The starting design was a 77-residue minibinder that laid two helices against its target, a DUF3237 domain-containing protein from Pseudomonadota. Nothing was tested at the bench; every structure and every effect on binding described here was computed.

Target: MTAVPPPARLDHRFLGTLAIEVERPMPAGVTPVGNRRFDMLRGGTFTGPRLSGIILPGGNDSLTQRADGAWHPDVRVLLETHDGARVLIYYRGIRTASQEVSDRLLAGEQVPWTDYYLRNAPWFETGDPRYAWLNGIMTVGVGRREGMMVIYEIFEIL

Starting binder: SDEQQALAEGLAQAMIDEIRFLKELLREAQDNLDEGSEEDKEKIARLKRHIAVETKIHLMFARNNGISEAEVLEAAR

Computed backbone of the complex, before any changes:
Amino acid sequence: MTAVPPPARLDHRFLGTLAIEVERPMPAGVTPVGNRRFDMLRGGTFTGPRLSGIILPGGNDSLTQRADGAWHPDVRVLLETHDGARVLIYYRGIRTASQEVSDRLLAGEQVPWTDYYLRNAPWFETGDPRYAWLNGIMTVGVGRREGMMVIYEIFEIL
Amino acid sequence: SDEQQALAEGLAQAMIDEIRFLKELLREAQDNLDEGSEEDKEKIARLKRHIAVETKIHLMFARNNGISEAEVLEAAR
Repeated sequence: MTAVPPPARLDHRFLGTLAIEVERPMPAGVTPVGNRRFDMLRGGTFTGPRLSGIILPGGNDSLTQRADGAWHPDVRVLLETHDGARVLIYYRGIRTASQEVSDRLLAGEQVPWTDYYLRNAPWFETGDPRYAWLNGIMTVGVGRREGMMVIYEIFEIL
Repeated sequence: SDEQQALAEGLAQAMIDEIRFLKELLREAQDNLDEGSEEDKEKIARLKRHIAVETKIHLMFARNNGISEAEVLEAAR
């Protein structure tokens, strides 16, 4: 065998738009893991052709800021579909931005989307047979802030 | 910039399409309503709530980006 096989292609399909309102950021200070913050989340929506519903209140983002200034979101929220299924959405991600941009985002100011990089990798989990296909997929999201809203376009990796 | 404005206008159209999609789901749920079914009624209530939240988000987006609110309001009507 003398040939190296080509790499796999990354195919994808739009799954939906996740929109979550940050209600209250709550700094917890510098810990041995990093600069910790908890963002209390008011809820929101998930809107997609195969999955739609309301993001229920009570979720949170337990963020860590690294020594180089980058932030890692760490989010758990519960989606309730229109037909009554409960779907856990949880994700980690990364946000890189200057300190100035980070301060403006925290304050709820509008910042051009080219001034920061925000991505996540959501996992979906449910016991509802109508949505069991969610348990077997991997996704990635492209994120932005609109005031206190965090918005991700979520793509299924095929 | 012109590039940012073009991206914002494209996203605004996608958001309007989302509202129209939800309106179609609501219409279908209303057309299929079994008046004795609490599950059907709850589905309609959830869809109405979803449309209301999406409309608020999209109006905020339009305002923040200098895009007309009229088309969002029409889609949500």

On the binder's first helix, L7, A8 and L11 gathered around target W113, and F21 rested on target G48 and P49. On the second, R46 formed a salt bridge with target E80, H50 sat among target T45, T47, I54 and H82, and I57 and M60 leaned on target M149. Each mutant was compared with the parent, the best design up to that point.

Introducing V53P/E54A left predicted affinity about unchanged. Binder position 53 moved from target T45 to I54, and A54 gave up the glutamate's hydrogen bonds to target T45 and T47. Proline usually strains a helix, but the binder settled into a shifted pose, which may have offset the losses. The parent was kept.

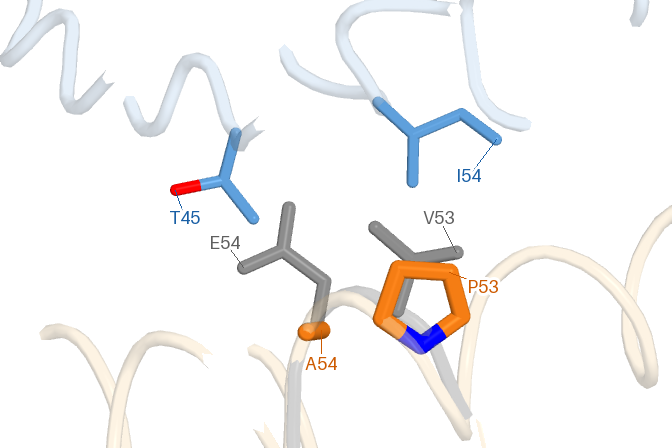
V53P/E54A near target T45 and I54, with the old binder laid onto the new pose, old side chains gray, new ones orange and target residues blue. These views use one predicted model apiece and draw its polar contacts as dashes; the description keeps to bonds found in a majority of the models.

With F21M/R49Y, the modelled hold on the target loosened greatly. Binder F21 had covered target G48 and P49, while R49 only grazed target I54. The mutant could not be placed reliably, and this pair alone could not show which mutation was responsible.

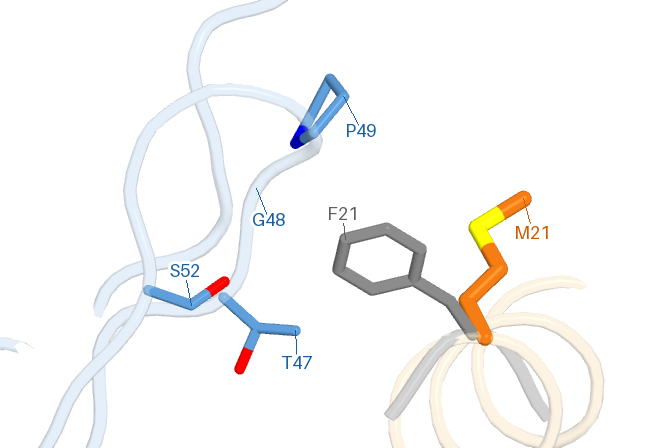
F21M laid onto the parent's pose, near target T47, G48, P49 and S52.

Next came L47Y/H50Y, and predicted affinity fell steeply. Binder L47 and H50 had both touched target H82. The mutant docked differently, with Y47 making no lasting contact and Y50 hydrogen bonding to the backbone of target R42, G43 and G44. Two large rings may not have fitted the original site.

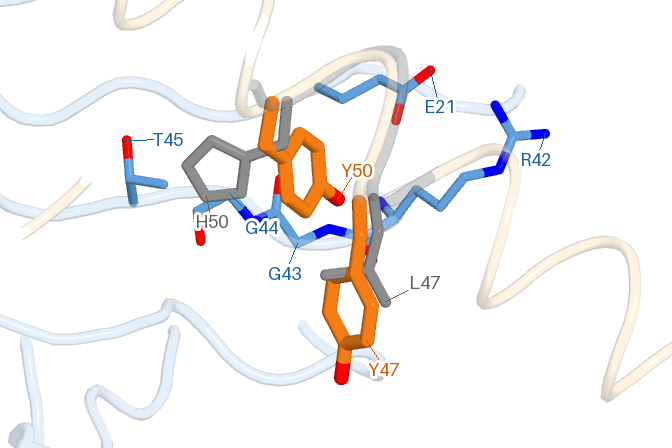
L47Y/H50Y near target E21, R42, G43, G44 and T45, with the old binder laid onto the new pose.

G10A/I57F strengthened predicted binding and became the parent. Binder I57 had reached only target M149, whereas F57 also spread over E21, G43, G44 and T45. Glycines leave a strand's backbone exposed, a good surface for a flat ring. A10 made no steady contact but may have stabilized its helix, so the credit could not be divided. The pose also shifted: binder E18 now hydrogen bonded to target S52, and binder R46, R49 and H50 clustered around target E80.

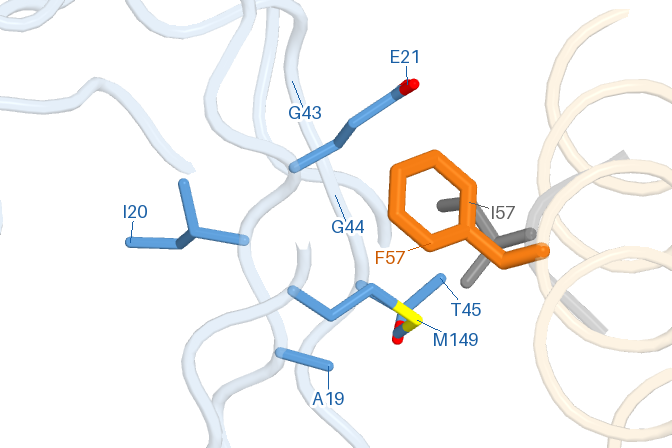
I57F near target A19, E21, G43, G44, T45 and M149, with the old binder laid onto the new pose.

The L11M mutant was expected to bind about as well as the parent. Methionine kept the leucine's contact with target T17 and added I151, but the extra reach brought no clear benefit, and it was not retained.

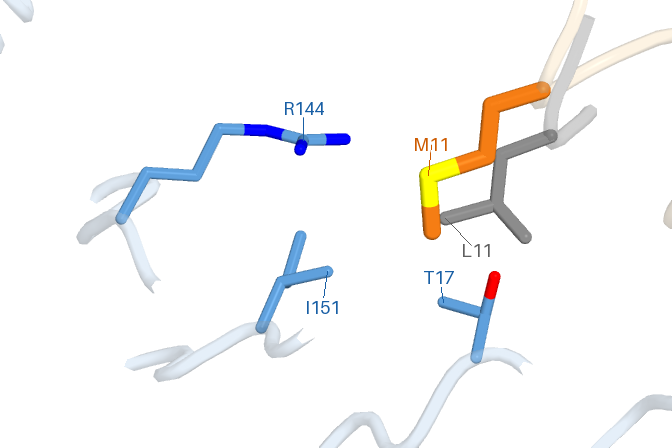
L11M near target T17, R144 and I151.

As for R49Y on its own, the binder was predicted to bind far more loosely. R49 had formed a salt bridge with target E80, and without it no dependable pose emerged. Tyrosine cannot supply that charge, though the earlier R49Y mutant had also suffered when R49 had no such bridge, so the ring itself may fit poorly.

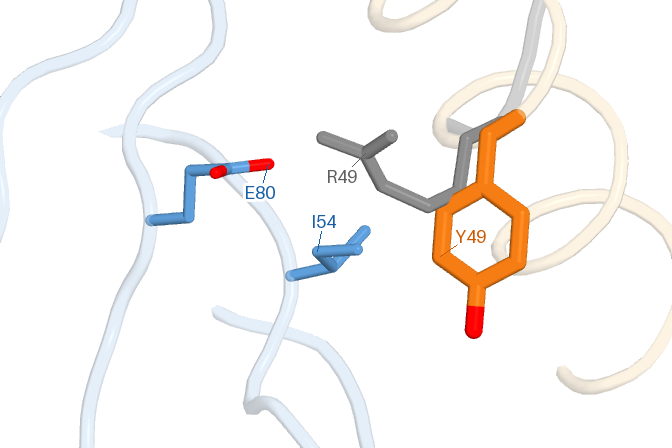
R49Y laid onto the parent's pose, near target I54 and E80.

Introducing H50E sharply decreased computed affinity. The binder's histidine had nestled against target G53, I54 and T81 and hydrogen bonded to E80. The mutant found no convincing placement, plausibly because it set one carboxylate against another.

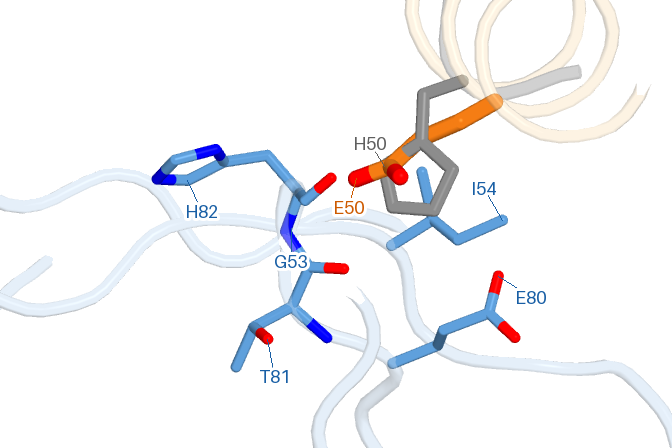
H50E laid onto the parent's pose, near target G53, I54, E80, T81 and H82.

With R46N, the predicted grip was much weaker. Binder R46 had stretched along target E80, D83 and G84 and hydrogen bonded to the backbone of H82. Asparagine held none of these, probably being too short to reach the loop, and binder F61 also lost target M149.

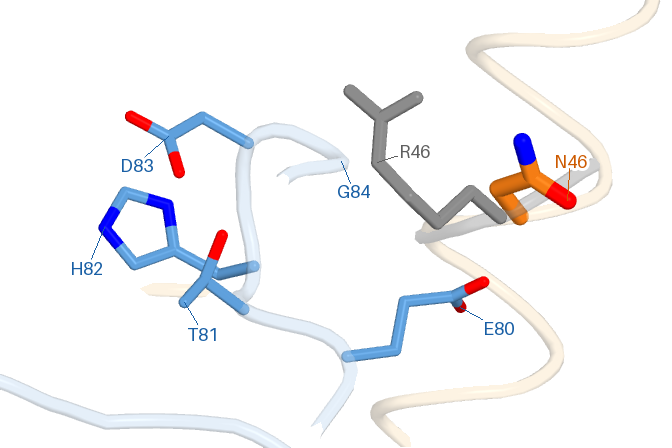
R46N near target E80, T81, H82, D83 and G84.

Then came V53E, which worsened predicted affinity. The glutamate kept the valine's contact with target I54 and added T45, but binder H50 lost its hydrogen bond to target E80 and its contact with T81. A charge on this partly nonpolar patch seemed to disturb the neighboring histidine.

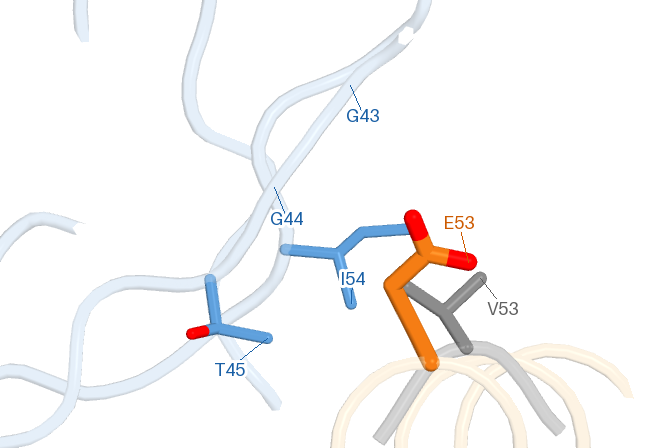
V53E near target G43, G44, T45 and I54.

Q4K/R46T greatly weakened binding in the model, leaving no trustworthy pose. Binder Q4 had rested on target W113, and R46 on the loop around target H82. Another short side chain at 46 was the likelier cause, although K4 was never tested alone.

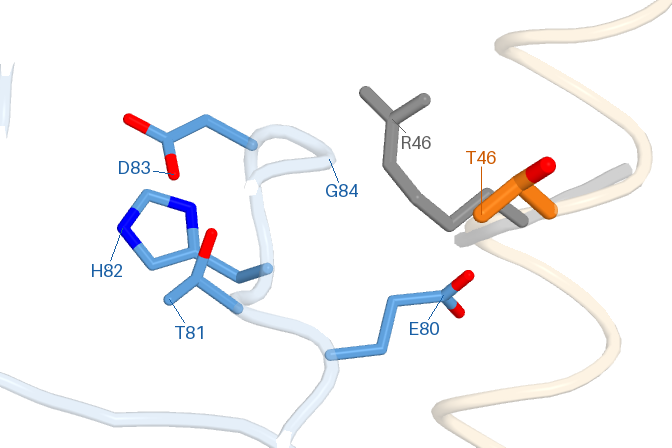
R46T laid onto the parent's pose, near target E80, T81, H82, D83 and G84.

The E54F mutant was predicted to be better able to bind, and it became the parent. Binder E54, which by now made no hydrogen bond to the target, had simply lain against target T45. Phenylalanine covered T45, G53 and I54. The gain from this single mutation probably came from replacing an unpaired charge with a ring that buried more surface.

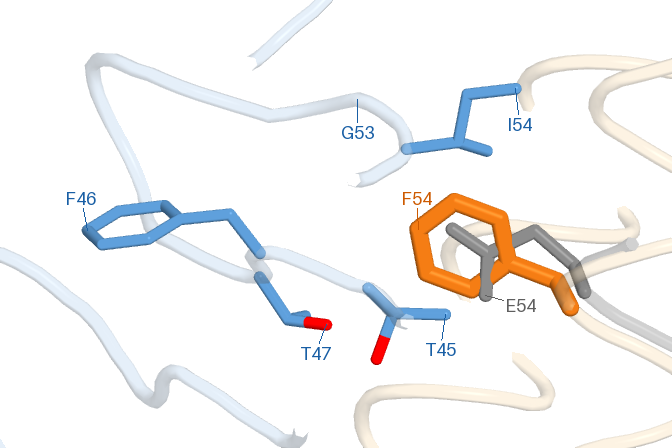
E54F near target T45, F46, T47, G53 and I54.

For E18R/L22M, modelled binding was about as tight as the parent's. R18 preserved the hydrogen bond to target S52 despite the reversed charge, while M22 lost the leucine's faint contact with target H82. Charge at 18 appeared to matter little, and the parent stayed.

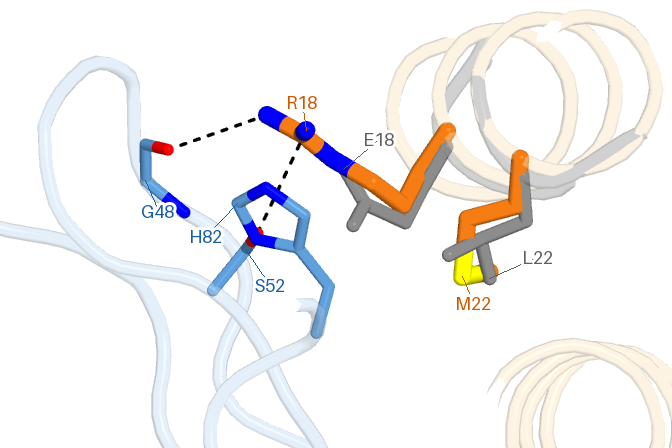
E18R/L22M near target G48, S52 and H82.

Introducing L11V/L47E made little difference to predicted affinity, and the pair was set aside. Binder L11 had sat against target T17 and I151, whereas valine merely brushed T17, R144 and E153. Position 47 skimmed target H82 as either residue. Both positions looked peripheral.

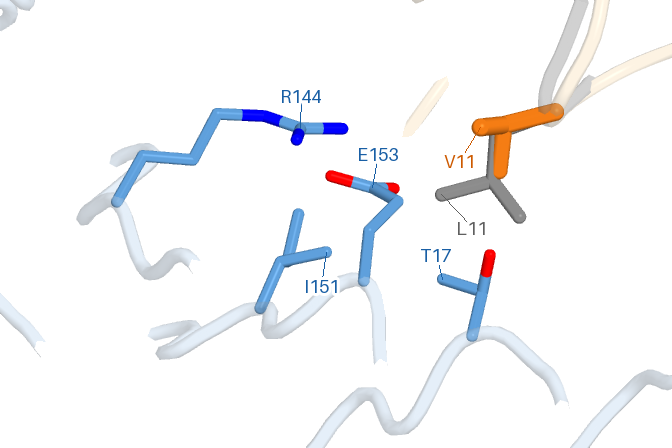
L11V near target T17, R144, I151 and E153.

With E18M/L22M, the computed hold was essentially the same. M18 traded the hydrogen bond to target S52 for simple packing, and position 22 stayed at the fringe of target H82. That hydrogen bond seemed dispensable, and the parent was again kept.

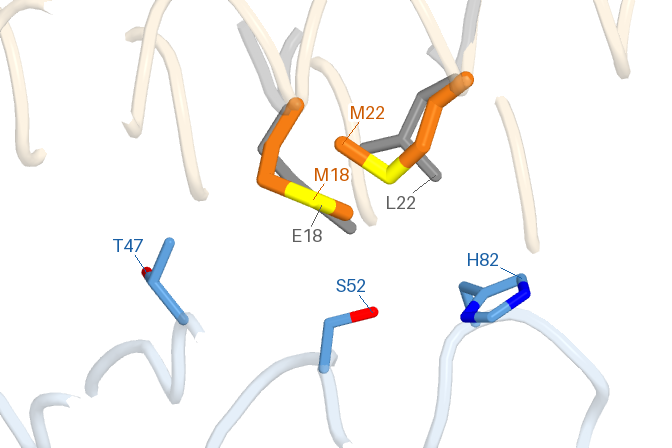
E18M/L22M near target T47, S52 and H82.

L11V/H58L came next, improved predicted affinity and was carried forward. V11 again made only glancing contacts, and binder position 58 had no steady target contact before or after, so the interface did not explain the gain. Since L11V had been neutral alongside L47E, leucine at 58 may have helped, perhaps through the binder's own fold, but it was never isolated.

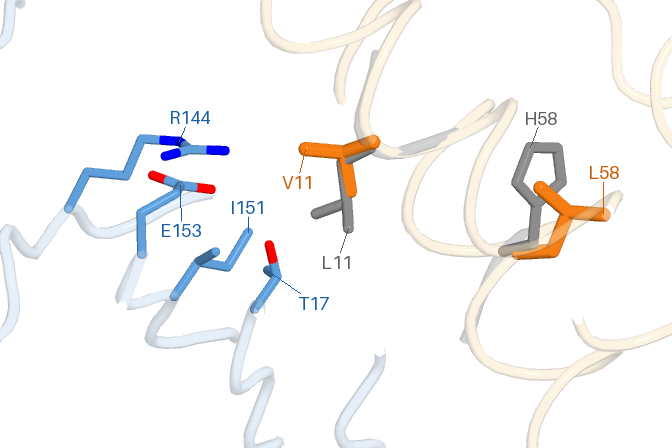
L11V/H58L near target T17, R144, I151 and E153.

E18S/R46Q severely weakened predicted binding. The binder took up a different pose, with S18 hydrogen bonding to target T47 in place of S52. Q46 abandoned the target's H82 loop for E21 and the backbone of R42, G43 and G44. Changing two anchoring residues together may have let the helices slip.

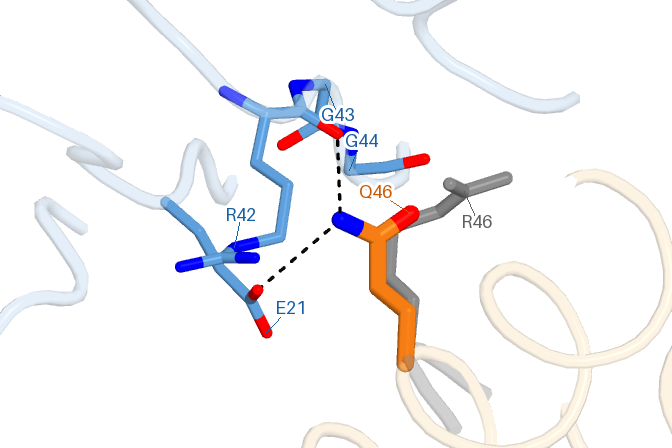
R46Q near target E21, R42, G43 and G44, with the old binder laid onto the new pose.

The R46Q/F61L mutant was expected to be about as able to bind as the parent, which it did not replace. Here Q46 stayed against target E80 and kept the backbone hydrogen bond to H82, suggesting that reach and a donor group could stand in for arginine's charge in this setting. L61 retained target M149 but lost the phenylalanine's contacts with E146 and I151.

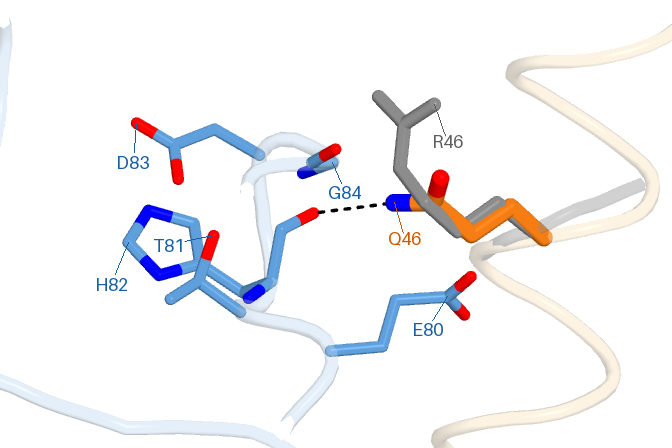
R46Q near target E80, T81, H82, D83 and G84.

As for L25D/R46F, the model had it binding more loosely. F46 lay against target E80, H82 and G84 but could not make arginine's hydrogen bond to the H82 backbone. D25 lost a marginal contact with target H82, and binder E18 swung from target S52 to H82. The missing bond was a plausible cause, though the aspartate could have contributed.

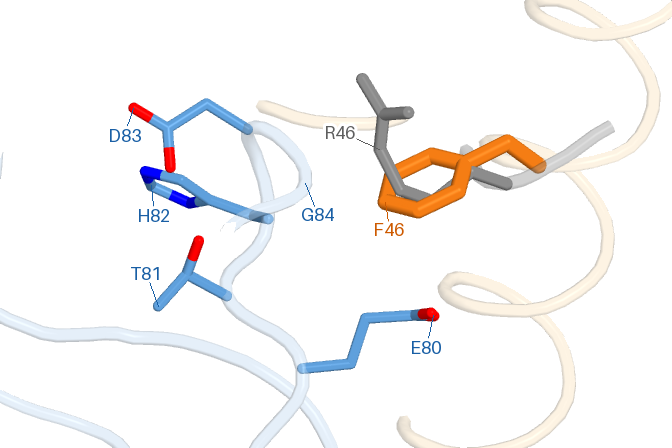
R46F near target E80, T81, H82, D83 and G84.

The best design overall was therefore the L11V/H58L mutant, carrying G10A/L11V/E54F/I57F/H58L relative to the start. It was predicted to bind far better than the starting design, with a confidently modelled interface.

Final binder: SDEQQALAEAVAQAMIDEIRFLKELLREAQDNLDEGSEEDKEKIARLKRHIAVFTKFLLMFARNNGISEAEVLEAAR

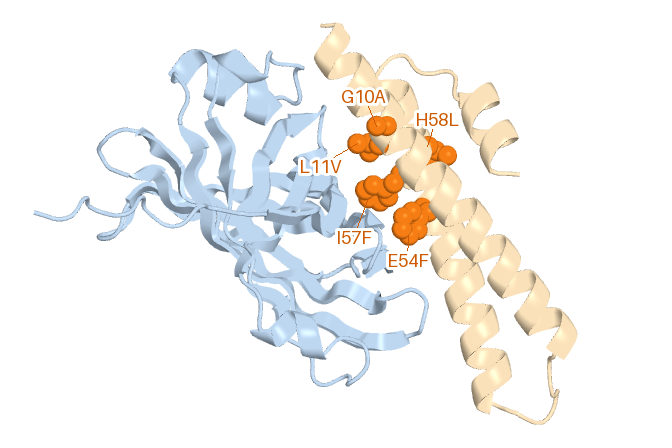
The whole final complex, with the target pale blue, the binder pale orange and the side chains that differ from the start as orange spheres.

For this target, the predictions favored a binder whose second helix carried most of the interface. At one end, target E80 and the adjoining loop called for arginine at binder 49, histidine at 50 and a long hydrogen-bond donor at 46, where arginine was dependable and glutamine sufficed in only one of two settings. Further along, they favored phenylalanines at 54 and 57 over the target's glycine-rich strands, valine at 53 beside target I54, and nonpolar side chains at 60 and 61 against target M149. Binder positions 11, 18 and 22 were more forgiving, and the best design kept alanine at 10 and leucine at 58 without steady target contact. The predictions argued against short side chains at 46, tyrosine at 49 and glutamate at 50 or 53, and, less certainly, against aromatic rings at 46 or 50.